The target is an Mtc1 family protein from Actinomycetes, or possibly one domain of it.

Target sequence: MAWTWRFEKADGSETEPAVAPEEFPTQGDAESWIGEVWKELLEGGTDQVTLLDDGSKVYGPMSLHAQDGYEGENV

Starting antibody Fv, numbered sequentially along each chain (H: heavy, L: light, no prefix for the target): VH: QVQLVQSGAEVKKPGSSVKVSCKASGYSLSTSFMEWVRQAPGQGLEWMGIIFAPIEWTDYNQRFKGRVTITADESTSTAYMELSSLRSEDTAVYYCARRTYDHGSFIDLWGQGTLVTVSS VL: DIVMTQTPLSLSVTPGQPASISCRSSQSLLSSSGTNMLHWYLQKPGQSPQLLIYEASNRASGVPDRFSGSGSGTDFTLKISRVEAEDVGVYYCMQTRILPHTFGQGTKLEIK

Computed backbone of the complex, before any changes:
Amino acid sequence: MAWTWRFEKADGSETEPAVAPEEFPTQGDAESWIGEVWKELLEGGTDQVTLLDDGSKVYGPMSLHAQDGYEGENV
Amino acid sequence: QVQLVQSGAEVKKPGSSVKVSCKASGYSLSTSFMEWVRQAPGQGLEWMGIIFAPIEWTDYNQRFKGRVTITADESTSTAYMELSSLRSEDTAVYYCARRTYDHGSFIDLWGQGTLVTVSS
Amino acid sequence: DIVMTQTPLSLSVTPGQPASISCRSSQSLLSSSGTNMLHWYLQKPGQSPQLLIYEASNRASGVPDRFSGSGSGTDFTLKISRVEAEDVGVYYCMQTRILPHTFGQGTKLEIK
Repeated sequence: MAWTWRFEKADGSETEPAVAPEEFPTQGDAESWIGEVWKELLEGGTDQVTLLDDGSKVYGPMSLHAQDGYEGENV
Repeated sequence: QVQLVQSGAEVKKPGSSVKVSCKASGYSLSTSFMEWVRQAPGQGLEWMGIIFAPIEWTDYNQRFKGRVTITADESTSTAYMELSSLRSEDTAVYYCARRTYDHGSFIDLWGQGTLVTVSS
Repeated sequence: DIVMTQTPLSLSVTPGQPASISCRSSQSLLSSSGTNMLHWYLQKPGQSPQLLIYEASNRASGVPDRFSGSGSGTDFTLKISRVEAEDVGVYYCMQTRILPHTFGQGTKLEIK
């Protein structure tokens, strides 16, 4: 019973993330985490992520490929 | 200290576009989502869309599909909502709103609103 | 889309009397971790909305304890134990369980 991210290649197939996956007790914790680590995930081969609540899709896929709005540090 | 400051009121003709700015101060756009909500005169709140600012990932209410574009410029701590092909029924106050991740995930801060009037 | 239905749409209350506002969703707002993704906002005349209650029952910082939220799943209630003049405005429930996020129609609270 946890919020998790599914890590995906651009075609939607699952991939191994470069940052250790976590289980989150709240949606806010999951969203805070992705805001902190998304760049490392992208550099490690994750193209997109989908937010799950106990395996059920909440939203996504969210492409990690920047559309020019990126600030480069986990601030 | 933490606030969202929006651009000023605008009067537009039908068929034109409007771009509303929302400047964040006292916190960083790089780690959170921002939502946009509008309110027609005397009416309720209507959700327009959401952005994850670092990568400009967006999702829009289907009601506005094709007419709304939400963007962000993290270098200026500013988000933008552009609505095109304006109609008289687009007359509304437009709000930006921050989603907090402290204690959950919900809107905890609203901009002051921007009145957009569409008239011939 | 999750449809949010508020009742009543308008309330006239004598100062010092209680008020109760209902919000019903077309789908459950309960997450697997037991959190209800339902929030209450107050929009005072001429102002932006402000957070009152998050996740069905938690008062936001600075909100007086005369405001309380309850309910789970599809049925939620905002209560004001003793209405004061400063409570005038329009109350909205909002679901954040799924995109698009949606609001109730609003409940206008007036003082008799």

All structures and changes in binding here are predictions, not measurements.

Problem: Evaluate H:S105→D: is it predicted to be a better binder, a worse binder, or equivalent?

Solution: A worse binder, so the starting design remains the reference. In CDR-H3, serine rests against Q27 and hydrogen-bonds to E31. Aspartate keeps only the Q27 contact, the binder shifts, and H:Y101 loses S32. Repulsion from the acidic E31 is a likely cause.

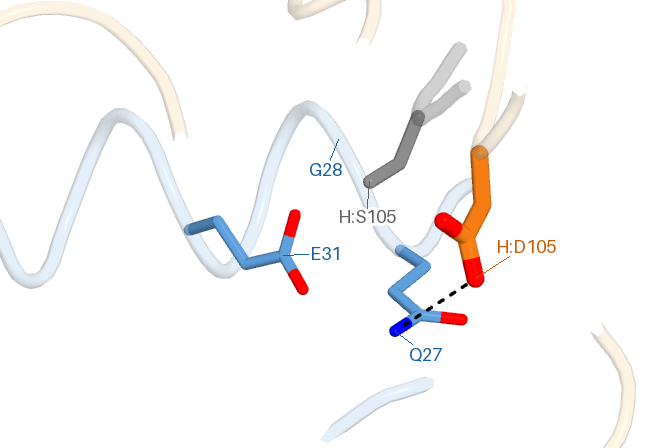
H:S105→D with target Q27, G28 and E31, showing the old side chain in gray, the new in orange and target residues in blue. Each close-up shows one of several predicted models, with close polar atoms joined by dashes; the text goes by what most predictions agree on, which may be fewer bonds.

Problem: Does H:S28→D strengthen the binder's modelled hold on the target?

Solution: No, it stays roughly where it was. Neither residue at this CDR-H1 position makes lasting contact with the target, and a new contact between H:W57 and Y59 brings no evident benefit.

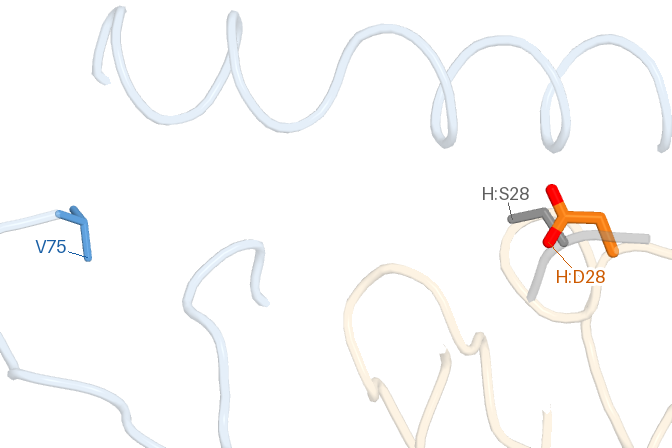
H:S28→D with target V75.

Problem: Explain whether the L:S31→D mutant gains or loses predicted affinity compared with the reference.

Solution: Neither; it is conserved. This CDR-L1 serine lies against W3. Aspartate keeps that contact and adds a hydrogen bond to W3, while H:W57 reaches Y59. The cost of stripping water from a charged group may cancel the gain.

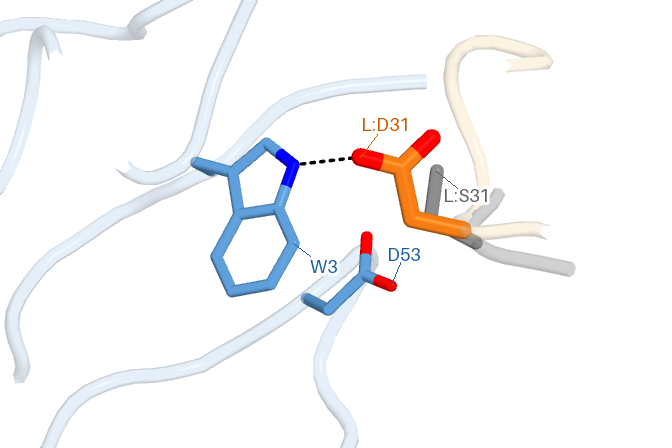
L:S31→D with target W3 and D53.

Problem: Evaluate H:S105→R: is computed binding better, worse, or equivalent?

Solution: Equivalent. Arginine lies along Q27 and E31, replacing serine's hydrogen bond to E31 with a salt bridge. The binder shifts, and H:W57 gains Y59, but H:F33 loses Y59 and H:P54 loses W38. These losses may offset the favorable charge pairing.

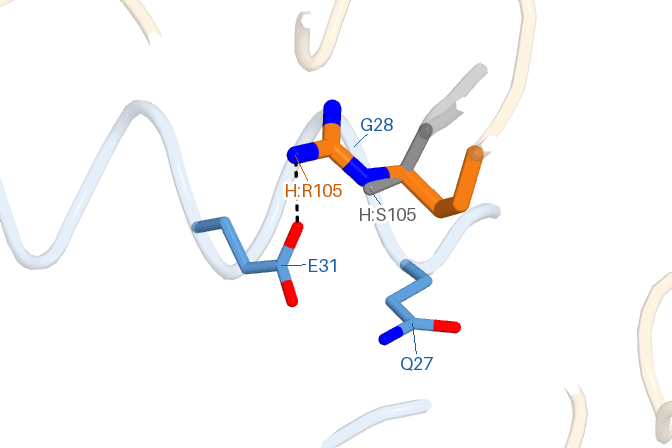
H:S105→R with target Q27, G28 and E31.

Problem: Is H:S30→Y expected to tighten the binder's grip?

Solution: No, expected binding is about the same. Serine in CDR-H1 only grazes G35. With tyrosine the binder sits differently, but the larger ring finds no stable partner.

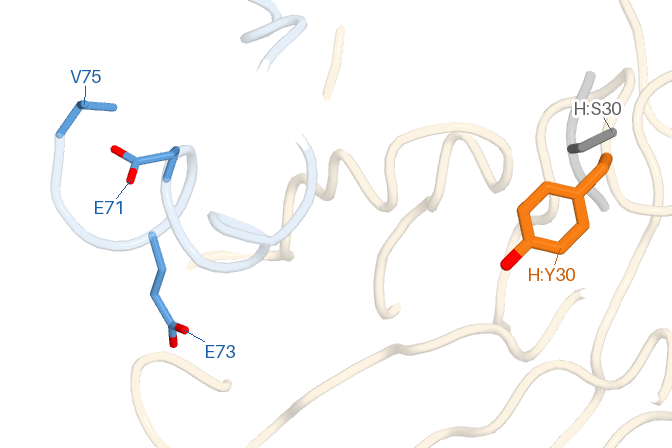
H:S30→Y with target E71, E73 and V75.

Problem: Explain whether H:P54→K raises or lowers modelled affinity.

Solution: It raises it, and this mutant becomes the reference. Proline in CDR-H2 contacts W38, whereas lysine settles against G35 in the same helix. As the binder moves, H:W57 meets Y59, L:M37 meets W3 and L:R97 presses against D53, although H:Y101 loses S32 and H:S105 loses both Q27 and its bond to E31. Removing the rigid proline may let the loop seat more comfortably.

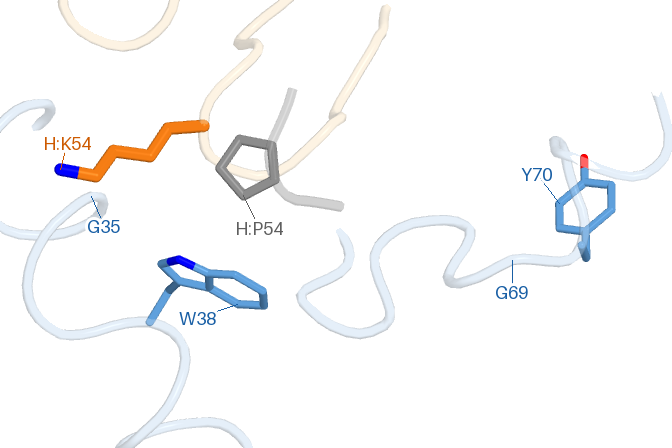
H:P54→K with target G35, W38, G69 and Y70.

Problem: Evaluate H:F52→T: better, worse, or equivalent in predicted binding?

Solution: Equivalent. Phenylalanine in CDR-H2 leans on M62, which the shorter threonine hardly reaches. Meanwhile H:Y101 gains contacts with E31 and S32, perhaps making up for the lost nonpolar packing.

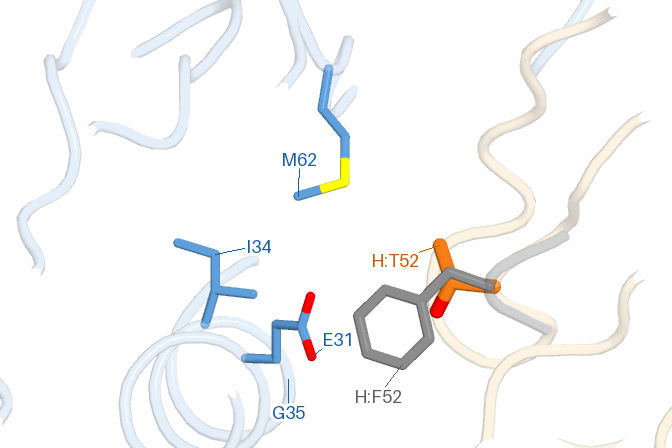
H:F52→T with target E31, I34, G35 and M62.

Problem: Does H:I55→Y strengthen computed binding?

Solution: No, it gets much weaker. Isoleucine in CDR-H2 sits against W38; tyrosine meets G35 instead, and the binder is displaced. H:W57 trades Y59 for I34 and L64, H:K54 loses G35, and L:S32 loses D54. The ring is probably too bulky for the space beside W38.

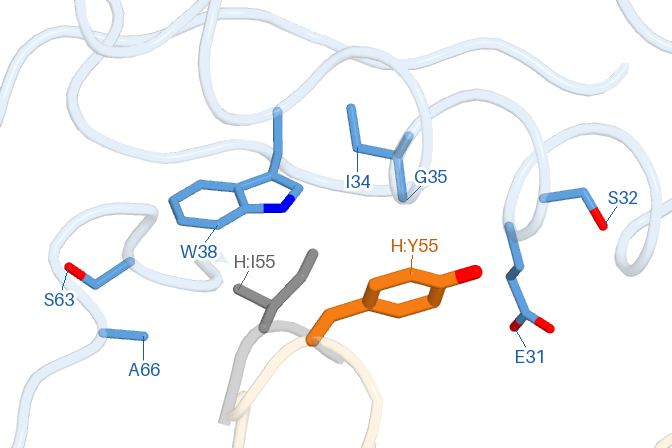
H:I55→Y with target residues including I34, G35 and W38.

Problem: Explain whether the L:R97→L mutant is expected to gain or lose affinity.

Solution: It is expected to lose a great deal. Arginine in CDR-L3 lies against D53 and forms a salt bridge with it. Leucine, shorter and uncharged, merely brushes D53 and V58. No other contacts change, which points to this charge pair as an anchor.

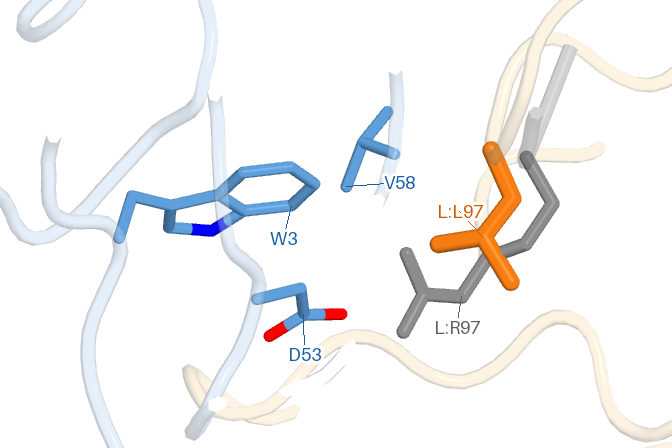
L:R97→L with target W3, D53 and V58.

Problem: Evaluate L:S31→H: is the modelled binder better, worse, or equivalent?

Solution: Far worse. Serine fits against W3, but the histidine mutant cannot be placed reliably on the target, so its contacts offer no explanation. Since aspartate is tolerated in the starting design, crowding by the larger ring is one possibility.

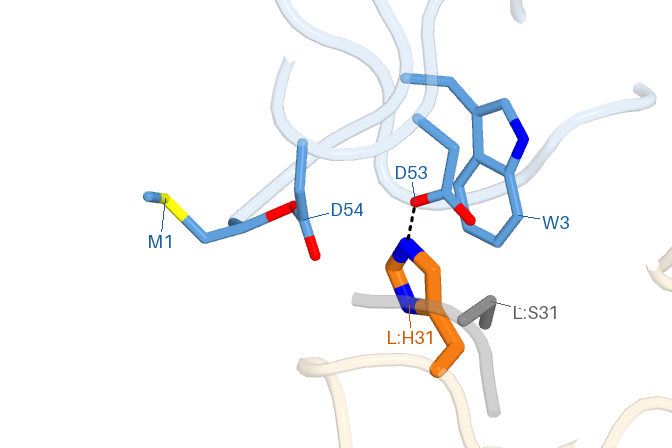
L:S31→H with target M1, W3, D53 and D54.

Problem: Does H:F52→M strengthen the predicted hold on the target?

Solution: Yes, it does, and the swap joins H:P54→K in the reference. Methionine preserves phenylalanine's contact with M62, while H:Y101 gains E31 and S32. Threonine allows the same gains but nearly lets go of M62, so a long, flexible nonpolar chain may offer both advantages.

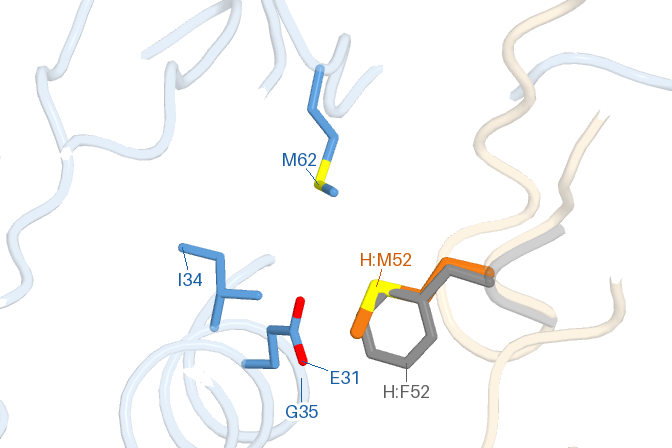
H:F52→M with target E31, I34, G35 and M62.

Problem: Explain whether H:S105→P raises or lowers computed affinity.

Solution: Neither; it is conserved. In the current reference, serine only skims Q27, G28 and E31, so it has no hydrogen bond to the target to give up. Proline nestles against Q27 and, unlike aspartate, brings no negative charge near E31.

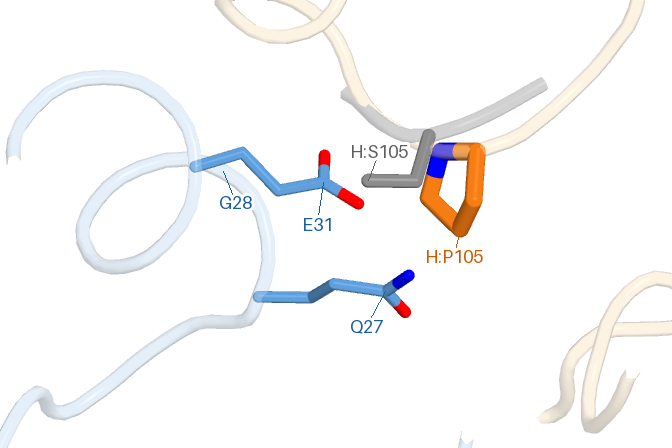
H:S105→P with target Q27, G28 and E31.

Problem: Evaluate H:E56→Q: is expected binding better, worse, or equivalent?

Solution: Equivalent. Glutamate in CDR-H2 scarcely reaches Q67, and neutral glutamine makes fuller contact. However, H:M52 loses M62 and H:K54 loses a hydrogen bond to the G35 backbone, so the changes may balance out.

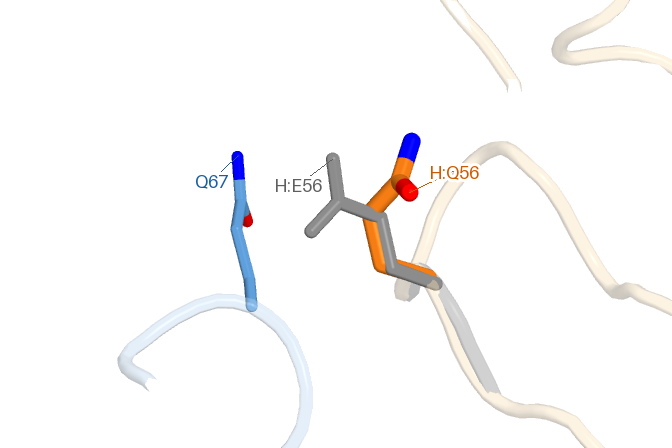
H:E56→Q with target Q67.

Problem: Does H:E56→D strengthen modelled binding?

Solution: No, it stays about level. Shortening the acidic side chain exchanges a glancing contact with Q67 for one with A66. Together with the glutamine mutant, this suggests that the side chain here contributes little.

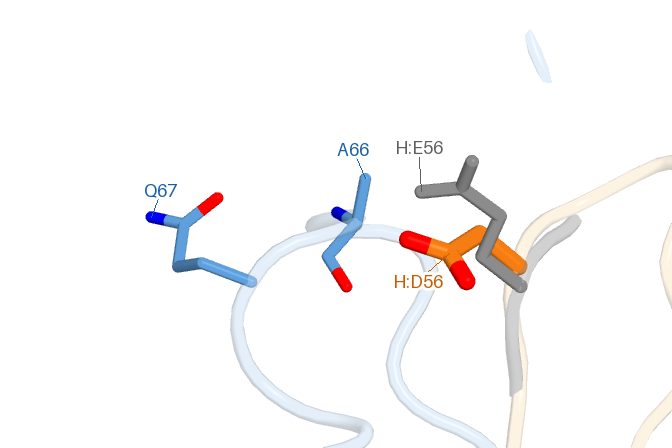
H:E56→D with target A66 and Q67.

Problem: Explain whether the H:W57→M mutant gains or loses predicted affinity.

Solution: It gains, and becomes the reference. Tryptophan in CDR-H2 spans Y59 and M62, while methionine keeps only M62. H:M52 loses M62, but H:D59 picks it up, and H:I55 adds I34 and G35. The slimmer side chain plausibly lets the loop draw closer to the target helix.

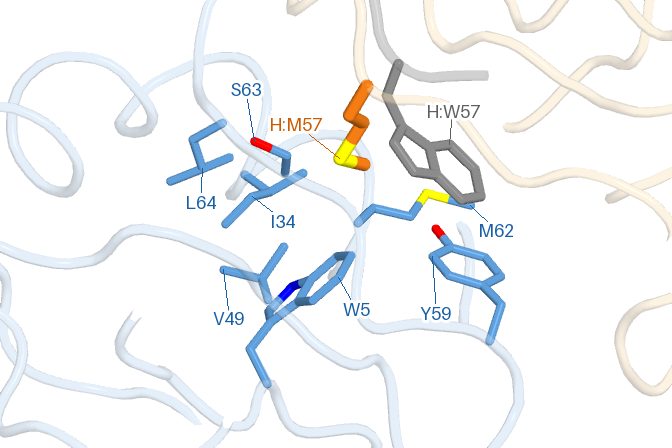
H:W57→M with target residues including I34, Y59, M62 and L64.

Problem: Evaluate H:Y101→N: better, worse, or equivalent in computed binding?

Solution: Worse. Tyrosine in CDR-H3 covers E31 and S32, whereas asparagine keeps no consistent contact with the target. The small amide seems to lack the reach and broad face needed to lie along the helix.

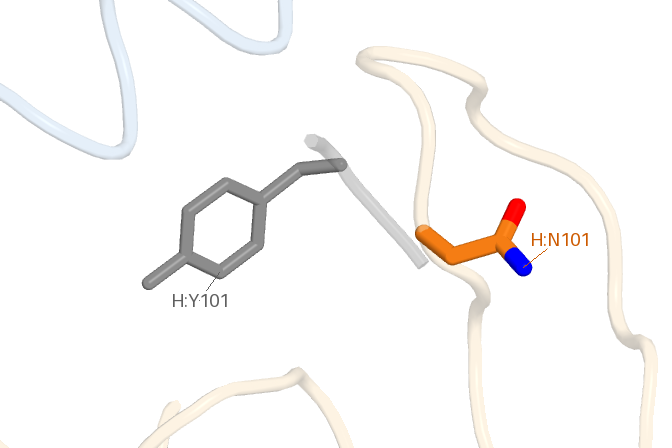
H:Y101→N, with the old binder laid onto the new pose and no target residue near enough to draw.

Problem: Is H:I55→V predicted to strengthen binding?

Solution: No, predicted binding hardly moves. Isoleucine now touches I34, G35, W38 and L64; valine, one carbon smaller, retains only W38. Given that tyrosine loses W38 and fares badly, this may be the contact that matters most here.

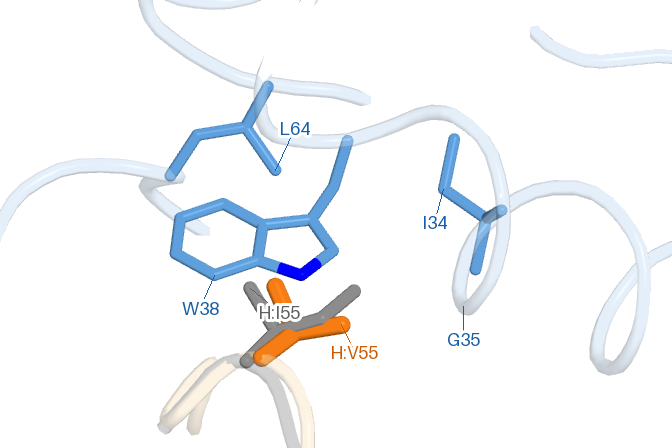
H:I55→V with target I34, G35, W38 and L64.

The best design overall carries H:F52→M, H:P54→K and H:W57→M. It is predicted to bind far better than the start, and its interface is modelled with confidence.

Final sequence: VH: QVQLVQSGAEVKKPGSSVKVSCKASGYSLSTSFMEWVRQAPGQGLEWMGIIMAKIEMTDYNQRFKGRVTITADESTSTAYMELSSLRSEDTAVYYCARRTYDHGSFIDLWGQGTLVTVSS VL: DIVMTQTPLSLSVTPGQPASISCRSSQSLLSSSGTNMLHWYLQKPGQSPQLLIYEASNRASGVPDRFSGSGSGTDFTLKISRVEAEDVGVYYCMQTRILPHTFGQGTKLEIK

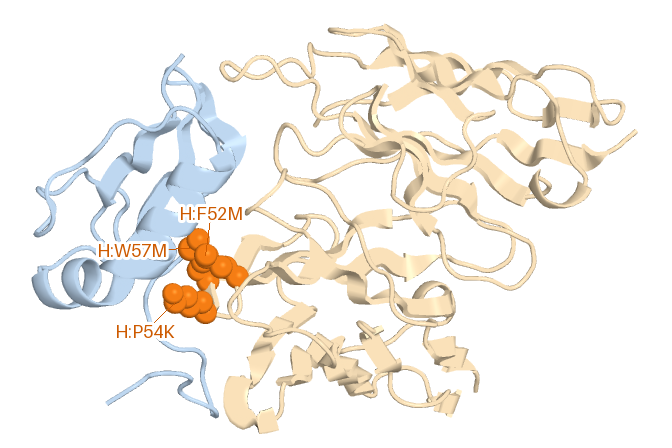
The whole final complex, with the target pale blue, the binder pale orange and side chains that differ from the start as orange spheres.

The predictions favor a binder whose CDR-H2 fits closely against the largely nonpolar patch of I34, G35, W38, M62 and L64. That means flexible methionines over aromatic rings at H:52 and H:57, lysine over proline at H:54, where it hydrogen-bonds to the G35 backbone, and a compact branched residue, isoleucine or valine, at H:55 against W38.

They also favor positive charge opposite the target's acids. L:R97 pairs with D53, and H:R99 pairs with E31, although no swap tests the latter. A broad ring at H:101 covers E31 and S32, and a small residue at L:31 suits W3. Also untested are the hydrogen bonds from L:S32 and L:S33 around W3, and the packing of H:F33 against E31 and L:L99 against Y59.

The swaps tried at H:28, H:30 and H:56 make little predicted difference. The changes to avoid, on these predictions, are negative charge at H:105, a bulky ring at H:55 or L:31, a small polar residue in place of H:Y101, and loss of the salt bridge at L:97.